# Fitting a helical minibinder to a TlpA family reductase

Aromatic rings and basic side chains lie close together at this site on a bacterial TlpA family protein disulfide reductase. A binder had to cover the rings and the hydrocarbon stems of the arginines without leaving polar groups buried and unpartnered. All structures and binding effects described here were computed and would need experiments to confirm them.

Target sequence: MHLPLQLKIKTLTLLSIFLLFSLGNGEADVQQKAPDFTLGDLSGNTVSLKDYRGQIVLLDFWATWCVPCRKSIPELVELRKKYRNKELVIFGLSIDDPQHYDNKYLLGFKKRLKINYRVLRADEKVIKDYLGIKPAGIPILFIIDRKGRIVDKVIGFVPGEAERSLKKLL

Starting binder, 68 residues: SEEEKYIEFLFNLESEYHAVMMFYLELFELAEALGDKEGMKFFYTMYLIYAQKSKSVRDLIDKEWEKM

Backbone model:
């Protein structure tokens, strides 16, 4: 199928506007206080981010249907094992739509992928606060220091990047 | 194992159906914005078809977990 030049130019213009809009779109970024939240885990217990001051927190935004997310999860599992003292906490924030993906399904994934950290269900507010109105894609990992500030953001699966960033805080 | 390979196949198949489902939802939203009522009907129908395909694969995945 041939795309005419005018359509290609309009597509590039729209993409440019989208990129500029995304930069100012309210997503969480480095050097910012991490947006607070209270979310349920897969058993219905709640987690509030503010309760984890004093610890390094990794927030992994993922979904069961996300292929690169499934590839990145084993690295996070190993990071938790390697730094198993109470200085590191990892939360898997699932953006799976609960209308299509219920907690039983997510529990099956947690078991199958041997996820050893808590999985929380992201709500619309936390998705907007961290990822913006139209999330560009997952996985996205936020590294949060002991004072609750975002110090790094890893977009996509980049092997080794999470540990490199984590080591700067240890 | 053959069971581990089958589960991974199901995960990837479900991921593909989810991607197609979301593609048609995006086309539906575009058709809605453009006032294209014929497109809205077609794209939403396709969205529902692939939502059901995704659900069917998730049911197979759930059955496999019950065997384990």
């Amino acid at each position: 199928m041939h795309l005419p030049l005018q359509l290609k130019i309009k597509t590039l213009t729209l993409l440019s506007i989208f990129l500029l809009f995304s930069l100012g779109n309210g997503e969480a970024d480095v050097q910012q206080k991490a947006p607070d939240f209270t979310l349920g885990d897969l058993s219905g217990n709640t987690v509030s981010l503010k309760d984890y001051r004093g610890q390094i927190v990794l927030l992994d935004f993922w979904a069961t249907w996300c292929v690169p997310c499934r590839k990145s999860i084993p690295e996070l599992v190993e990071l938790r094992k390697k730094y198993r003292n109470k200085e590191l906490v990892i939360f898997g924030l699932s953006i799976d739509d609960p209308q299509h993906y219920d907690n039983k399904y997510l529990l099956g994934f947690k078991k199958r992928l041997k996820i050893n950290y808590r999985v929380l269900r992201a709500d619309e507010k936390v998705i907007k606060d961290y990822l913006g109105i139209k999330p560009a894609g997952i996985p996205i990992l936020f590294i949060i220091d002991r004072k609750g500030r975002i110090v790094d953001k890893v977009i996509g699966f980049v092997p080794g990047e999470a540990e490199r960033s984590l080591k700067k805080l240890l | 194992s053959e069971e581990e390979k089958y589960i991974e196949f199901l995960f990837n198949l479900e991921s593909e159906y989810h991607a197609v489902m979301m593609f048609y939802l995006e086309l539906f939203e575009l058709a809605e914005a453009l006032g294209d009522k014929e497109g809205m009907k077609f794209f939403y129908t396709m969205y529902l078809i692939y939502a059901q395909k995704s659900k069917s694969v998730r049911d197979l995945i759930d059955k496999e977990w019950e065997k384990m």

The binder presented two helices to the target. Each candidate was compared with the baseline, the best design up to that point. All mutations were in the binder.

## Phe11→Tyr

Phe11, in the first helix, packed against target Arg70, Phe109 and Arg112. Its mutation was flagged as a predicted affinity gain, and the candidate became the baseline. Tyr11 traded target Arg112 for Leu113 and hydrogen-bonded to Arg70 through its backbone. Binder Met21 reached target His100, while the second helix lost some packing. The gain may have reflected reseating more than the added hydroxyl.

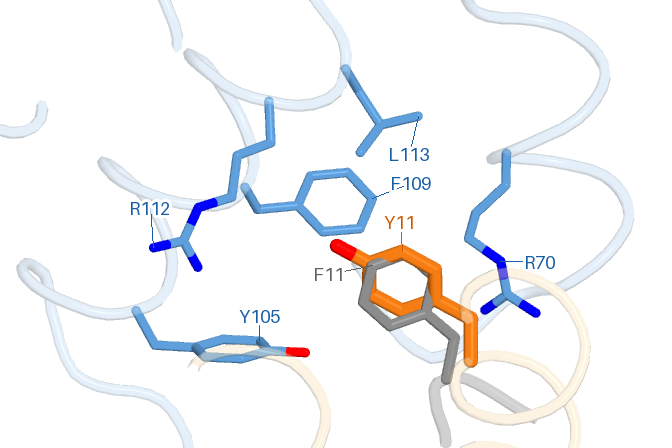
Phe11→Tyr near target Arg70, Phe109, Arg112 and Leu113, with the old side chain gray, the new one orange and target residues blue. Each close-up shows one of several predicted models, with close polar atoms joined by dashes; a bond that most other predictions lack is treated as absent in the text.

## Glu8→Pro/Met21→Arg/Leu30→Met/Leu34→Met

In the first helix, Glu8 grazed target Arg70 and Met21 packed on His100; neither leucine made steady contact. Carrying these mutations, the binder was predicted to attach far less firmly. No reliable binding arrangement emerged. Proline, which lacks the amide hydrogen a helix needs, was one suspect among the four.

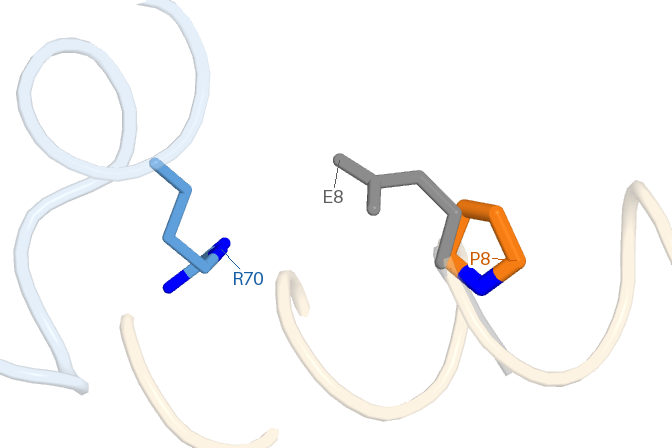
Glu8→Pro beside target Arg70, overlaid on the earlier pose.

## Glu14→Asp

Glu14, in the first helix, packed against and hydrogen-bonded to target Tyr101. After mutation, the modelled interface was about as stable as before, and glutamate stayed. Asp14 made both contacts, suggesting that the shorter acid still reached its partner.

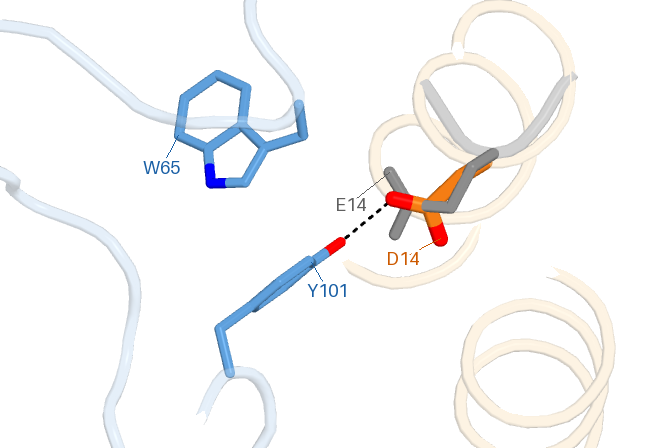
Glu14→Asp beside target Trp65 and Tyr101.

## Tyr11→Phe/Glu14→Asp/Asp62→Glu/Trp65→Phe

Tyr11 contacted target Arg70, Phe109 and Leu113, and Glu14 held Tyr101. In the second helix, binder Asp62 formed a salt bridge with target Arg112, against which binder Trp65 packed. The mutations left a stronger predicted binder, and all four entered the baseline.

The pose shifted. Phe11 kept its packing without the backbone hydrogen bond, and Asp14 still held target Tyr101. Glu62 exchanged the salt bridge for packing on target Tyr105, while Phe65 lay against Tyr105, Gly108, Phe109 and Arg112. Binder Ile7, Arg58 and Ile61 also gained packing. The smaller ring may have let the helices settle closer, but no single mutation could be credited.

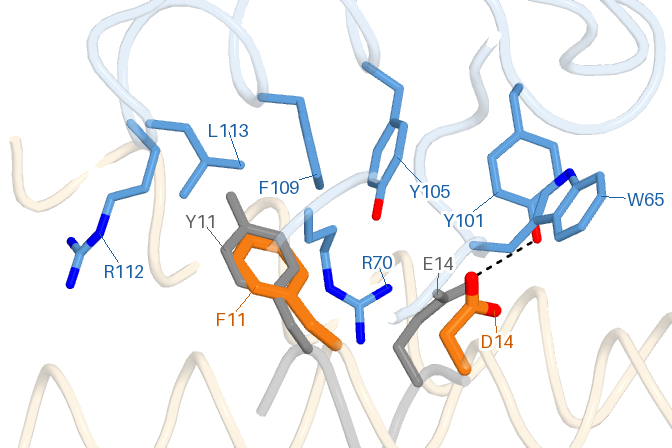
Tyr11→Phe and Glu14→Asp near target Arg70, Tyr101, Phe109 and Leu113.

## Asp14→His

Asp14 supplied packing and a hydrogen bond to target Tyr101. For predicted binding, histidine was detrimental, and it was dropped. His14 kept both interactions and binder Phe11 gained target Arg112, so the contacts did not explain the loss. The negative charge may have mattered on this basic surface.

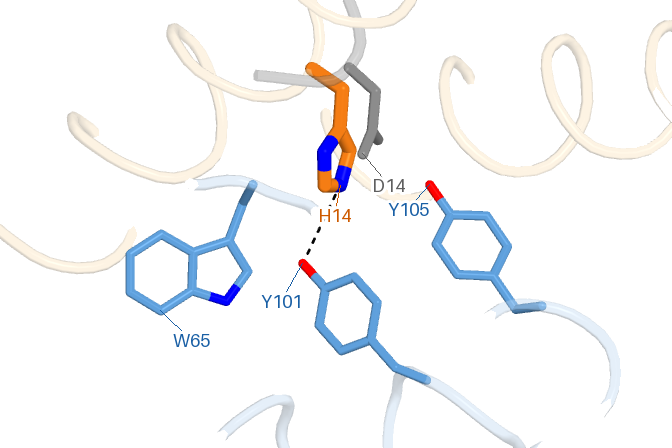
Asp14→His among target Trp65, Tyr101 and Tyr105.

## Glu3→Tyr/Phe11→Tyr/Leu34→Tyr/Ser54→Gly

Phe11 sat against target Arg70, Phe109 and Leu113, and Leu34 against Lys10. Glu3 and Ser54 only brushed target Arg112 and Tyr101, respectively. Predicted binding got worse. Tyr11 added target Arg112 and Tyr3 still brushed it, but positions 34 and 54 lost contact. Since Tyr11 had helped earlier, the cost possibly lay in the new background or the accompanying mutations, such as a flexible glycine in the second helix.

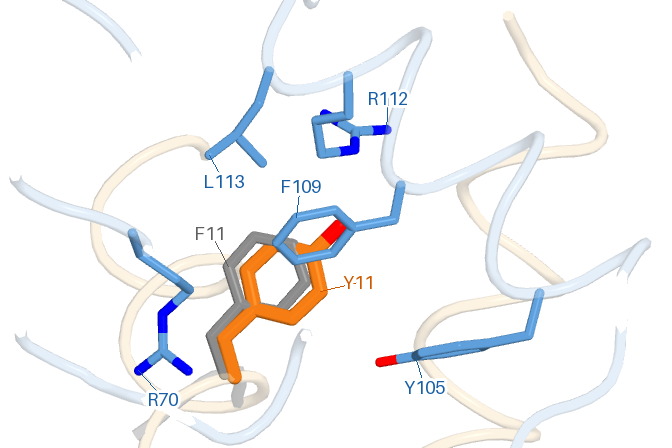
Phe11→Tyr near target Arg70, Phe109, Arg112 and Leu113.

## Glu26→Asp/Leu34→Gln/Tyr47→Leu/Arg58→Ala

Glu26 grazed target Lys134 and Leu34 packed on Lys10. From the second helix, Tyr47 and Arg58 hydrogen-bonded to target His100, Arg58 through that residue's backbone. The calculation flagged a large affinity loss and could not place the binder confidently. Removing both bonding side chains at once was a plausible cause.

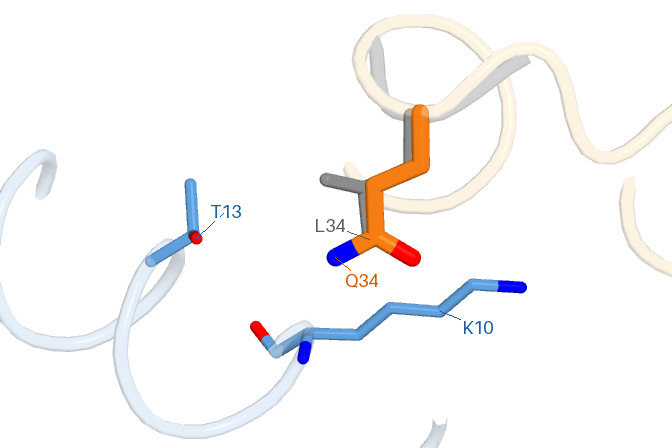
Leu34→Gln near target Lys10 and Thr13, overlaid on the earlier pose.

## Ser15→Pro/Glu26→Gln/Leu30→Val/Ser54→Pro

Ser15, in the first helix, hydrogen-bonded to target Arg70 and the backbone of target Trp65. The other three lightly touched target Lys134, Leu14 and Tyr101, respectively. With these mutations, the binder was expected to hold far less firmly. Its position became uncertain, perhaps because each helix now contained a proline and the Ser15 hydroxyl was gone.

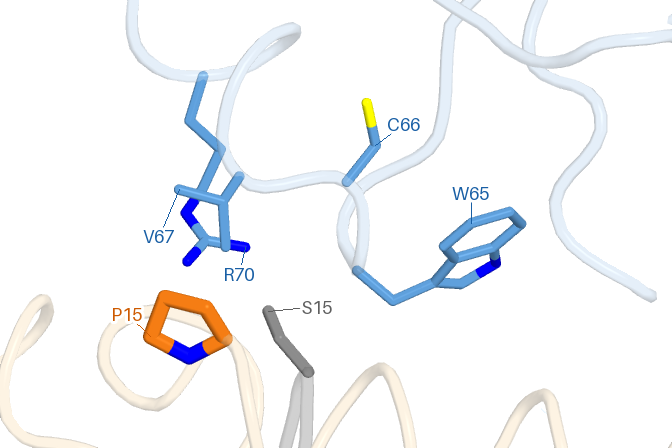
Ser15→Pro near target Trp65 and Arg70, overlaid on the earlier pose.

## Ser15→Asp/Leu34→Phe/Asp36→Asn/Ser54→Gly

Ser15 bridged target Trp65 and Arg70, Leu34 met Lys10, and Ser54 skimmed Tyr101; Asp36, in the binder's loop, had no steady partner. The resulting interface was predicted to be far less stable, with no dependable pose. Aspartate can pair with arginine but cannot donate a hydrogen bond as serine does, which may have contributed.

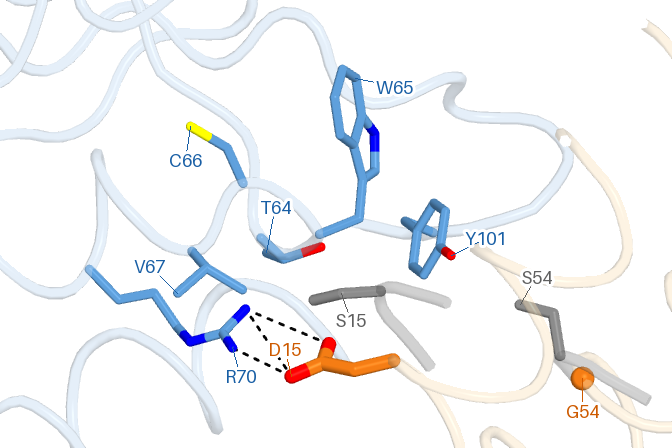
Ser15→Asp and Ser54→Gly near target Trp65, Arg70 and Tyr101.

## Asp14→Arg/Glu26→Phe/Arg58→Tyr/Phe65→Leu

Asp14 held target Tyr101, and Glu26 grazed Lys134. Arg58 lay along target His100, Tyr101 and Tyr105, and Phe65 covered the patch around Phe109. These mutations left a much weaker binder in the prediction. No convincing complex formed, plausibly because a charge reversal and two reshaped contact residues disturbed both helices' footing.

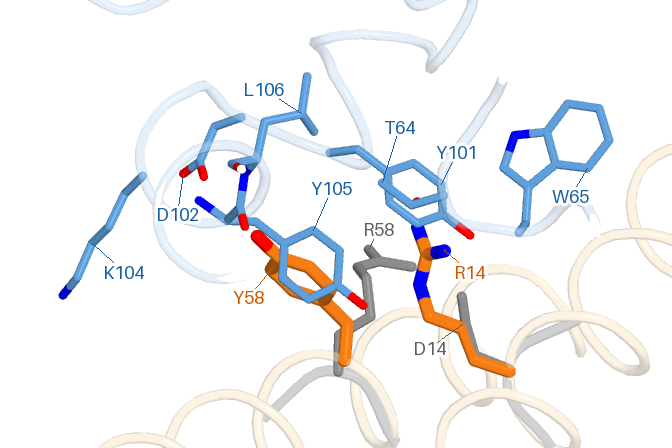
Arg58→Tyr and Asp14→Arg near target Trp65, Tyr101 and Tyr105, overlaid on the earlier pose.

## Arg58→Ala

Arg58 hydrogen-bonded to the backbone of target His100 and packed on His100, Tyr101 and Tyr105. On its own, alanine was detrimental to computed binding. Ala58 still touched both tyrosines, but the pose moved: binder Tyr47 released target His100, and Glu62 and Phe65 left target Tyr105. New hydrogen bonds from binder Ser54 evidently did not compensate. A long polar side chain seemed to position the second helix.

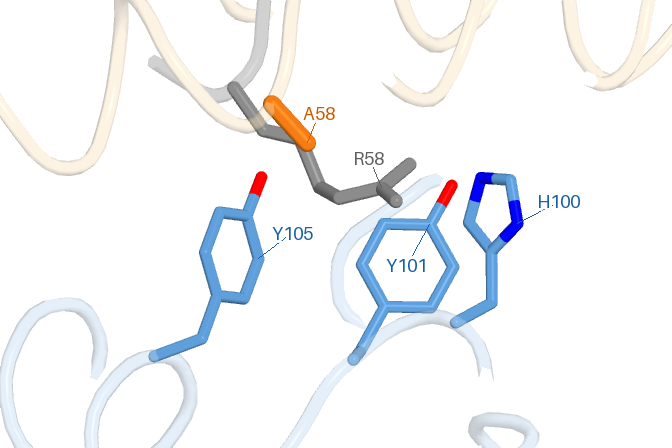
Arg58→Ala beside target His100, Tyr101 and Tyr105.

## Ile7→Met

Ile7, early in the first helix, packed on target Arg112. With methionine, predicted binding stayed about where it was, and isoleucine was retained. Met7 made the same contact, so either hydrophobic shape appeared adequate.

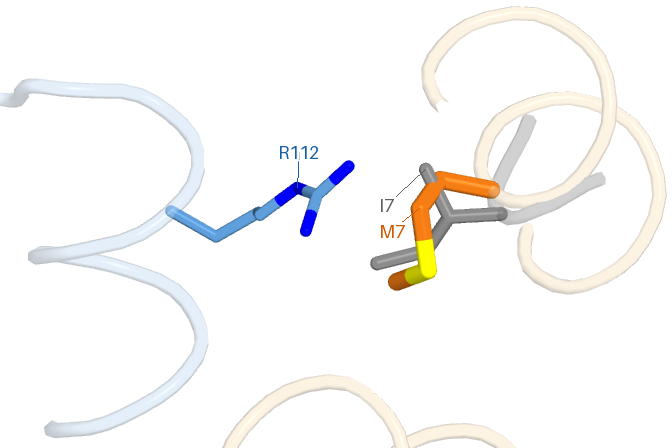
Ile7→Met beside target Arg112.

## Glu4→Arg/Phe11→Met/Asp36→Phe/Met68→Tyr

Glu4 brushed target Arg112, Phe11 packed on Arg70, Phe109 and Leu113, and the terminal Met68 rested on Lys111 and Arg112. Asp36 had no steady contact. The prediction flagged a large affinity loss. In a shifted pose, Met11 missed target Leu113, Arg4 only brushed Arg112, and Phe36 and Tyr68 found no lasting partner. Binder Asp14 and Phe65 also lost packing. Losing the ring at position 11 was a possible, unisolated cause.

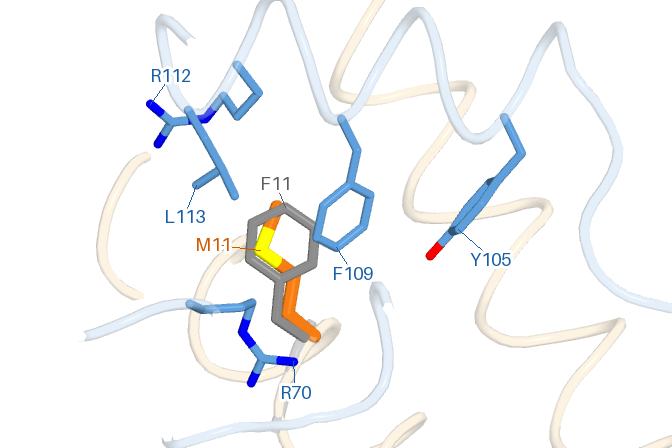
Phe11→Met near target Arg70, Phe109 and Leu113.

## Glu3→Asp/Ile7→Leu/Leu34→Lys/Arg58→Phe

Glu3 and Ile7 met target Arg112, the former only lightly; Leu34 met Lys10, and Arg58 bonded to His100. So mutated, the binder was predicted to attach far less firmly, and its placement was unresolved. Phenylalanine could not supply arginine's hydrogen bond, and Lys34 may have been repelled by target Lys10.

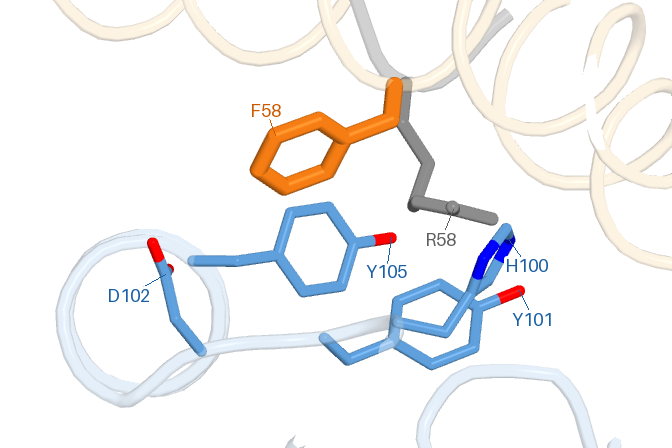
Arg58→Phe near target His100, Tyr101 and Tyr105.

## Glu3→Gln/Ser15→Trp/Asp36→Gln/Phe65→Tyr

Ser15 bonded to target Trp65 and Arg70, while Phe65 covered Tyr105, Gly108, Phe109 and Arg112. Glu3 skimmed target Arg112, and Asp36 had no regular partner. The modelled interface became far less stable.

Trp15 packed on target Trp65, Val67 and Pro68 without serine's hydrogen bonds, Tyr65 retained only Arg112, and neither glutamine engaged. The binder shifted, gaining a salt bridge from Glu8 to target Arg70 but losing hydrogen bonds from Asn12 and Asp14. The bulky indole may have displaced the first helix.

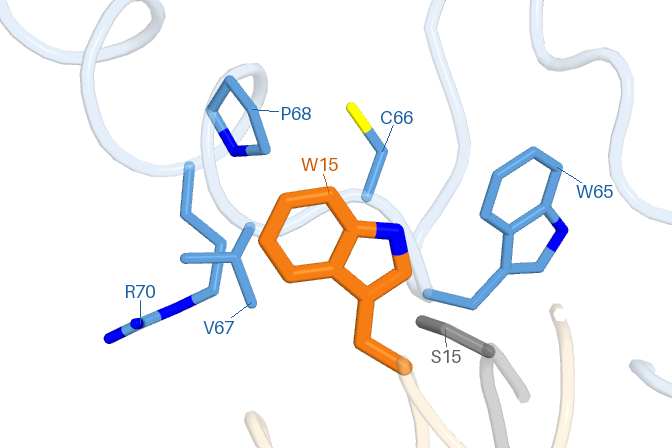
Ser15→Trp near target Trp65, Val67, Pro68 and Arg70.

## Arg58→Gln

Arg58 reached the backbone of target His100 across Tyr101 and Tyr105. Glutamine left an about equally good predicted binder, so arginine stayed. Gln58 preserved the backbone bond and tyrosine packing and added another bond to target His100. Binder Ser54 and Lys55 also bonded there as Tyr47 let go. Set beside alanine, this suggested that reach and hydrogen bonding mattered more than charge.

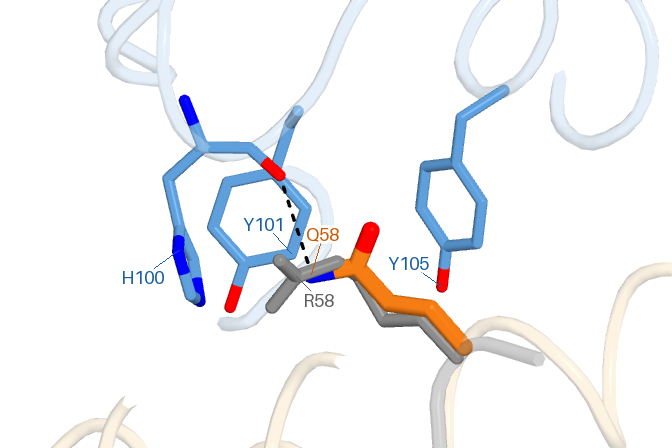
Arg58→Gln beside target His100, Tyr101 and Tyr105.

## Met68→Val

Met68 packed on target Lys111 and Arg112. For predicted binding, valine was essentially neutral, and it was not adopted. Val68 made no steady contact, implying that this terminal packing contributed little.

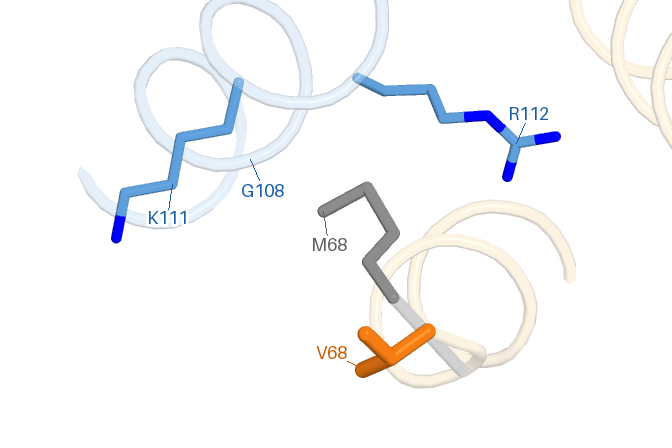
Met68→Val near target Lys111 and Arg112.

## Asp14→Ser

Asp14 lay against target Tyr101 and hydrogen-bonded to it. With serine, predicted binding got worse, and aspartate remained. Ser14 lost contact, probably being too short, and a new bond from binder His18 to target Tyr101 apparently did not make up the difference.

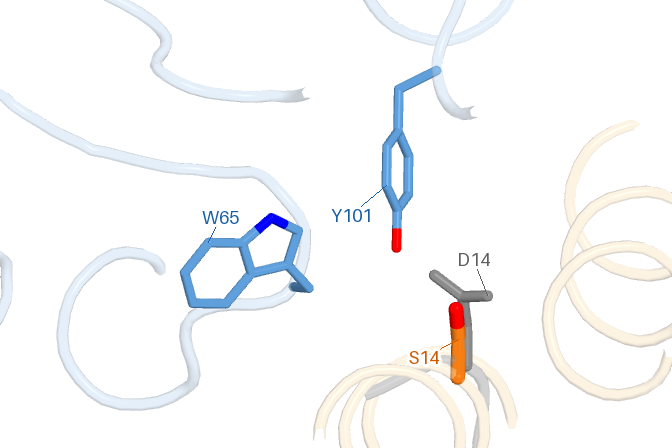
Asp14→Ser beside target Trp65 and Tyr101.

## What the target asked of a binder

The best design differed from the start by Glu14→Asp/Asp62→Glu/Trp65→Phe, with position 11 back at phenylalanine. Its predicted binding was far better, and its interface was modelled with confidence.

Final binder: SEEEKYIEFLFNLDSEYHAVMMFYLELFELAEALGDKEGMKFFYTMYLIYAQKSKSVRDLIEKEFEKM

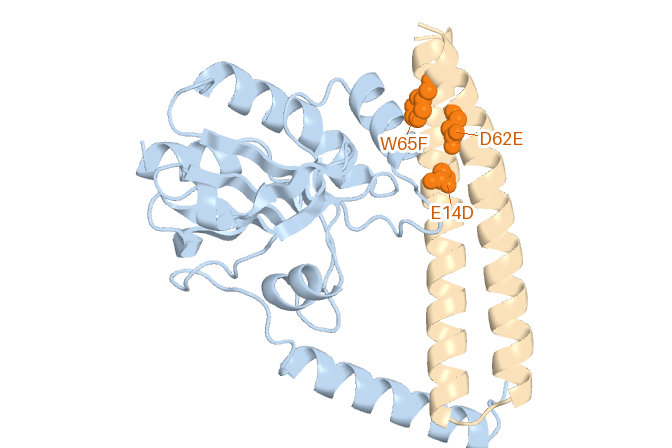
The final complex, with the target pale blue, the binder pale orange and side chains differing from the start as orange spheres.

The predictions favored aromatic rings at binder positions 11 and 65, both against target Phe109, although Phe65 arrived only in combination. They favored an acid at position 14 facing target Tyr101, and a long hydrogen-bonding side chain, arginine or glutamine, at position 58 facing His100. Binder Asn12, His18, Tyr47, Ile61 and Glu62 supplied supporting contacts whose individual value went untested. Position 7 accepted isoleucine or methionine, and the contact at position 68 appeared dispensable.

The predictions disfavored histidine or serine at position 14 and alanine at 58. More tentatively, because these changes always came in groups, they argued against helical prolines, aromatic rings at position 58, and replacing Ser15, whose small hydroxyl side chain linked target Arg70 to the backbone of target Trp65.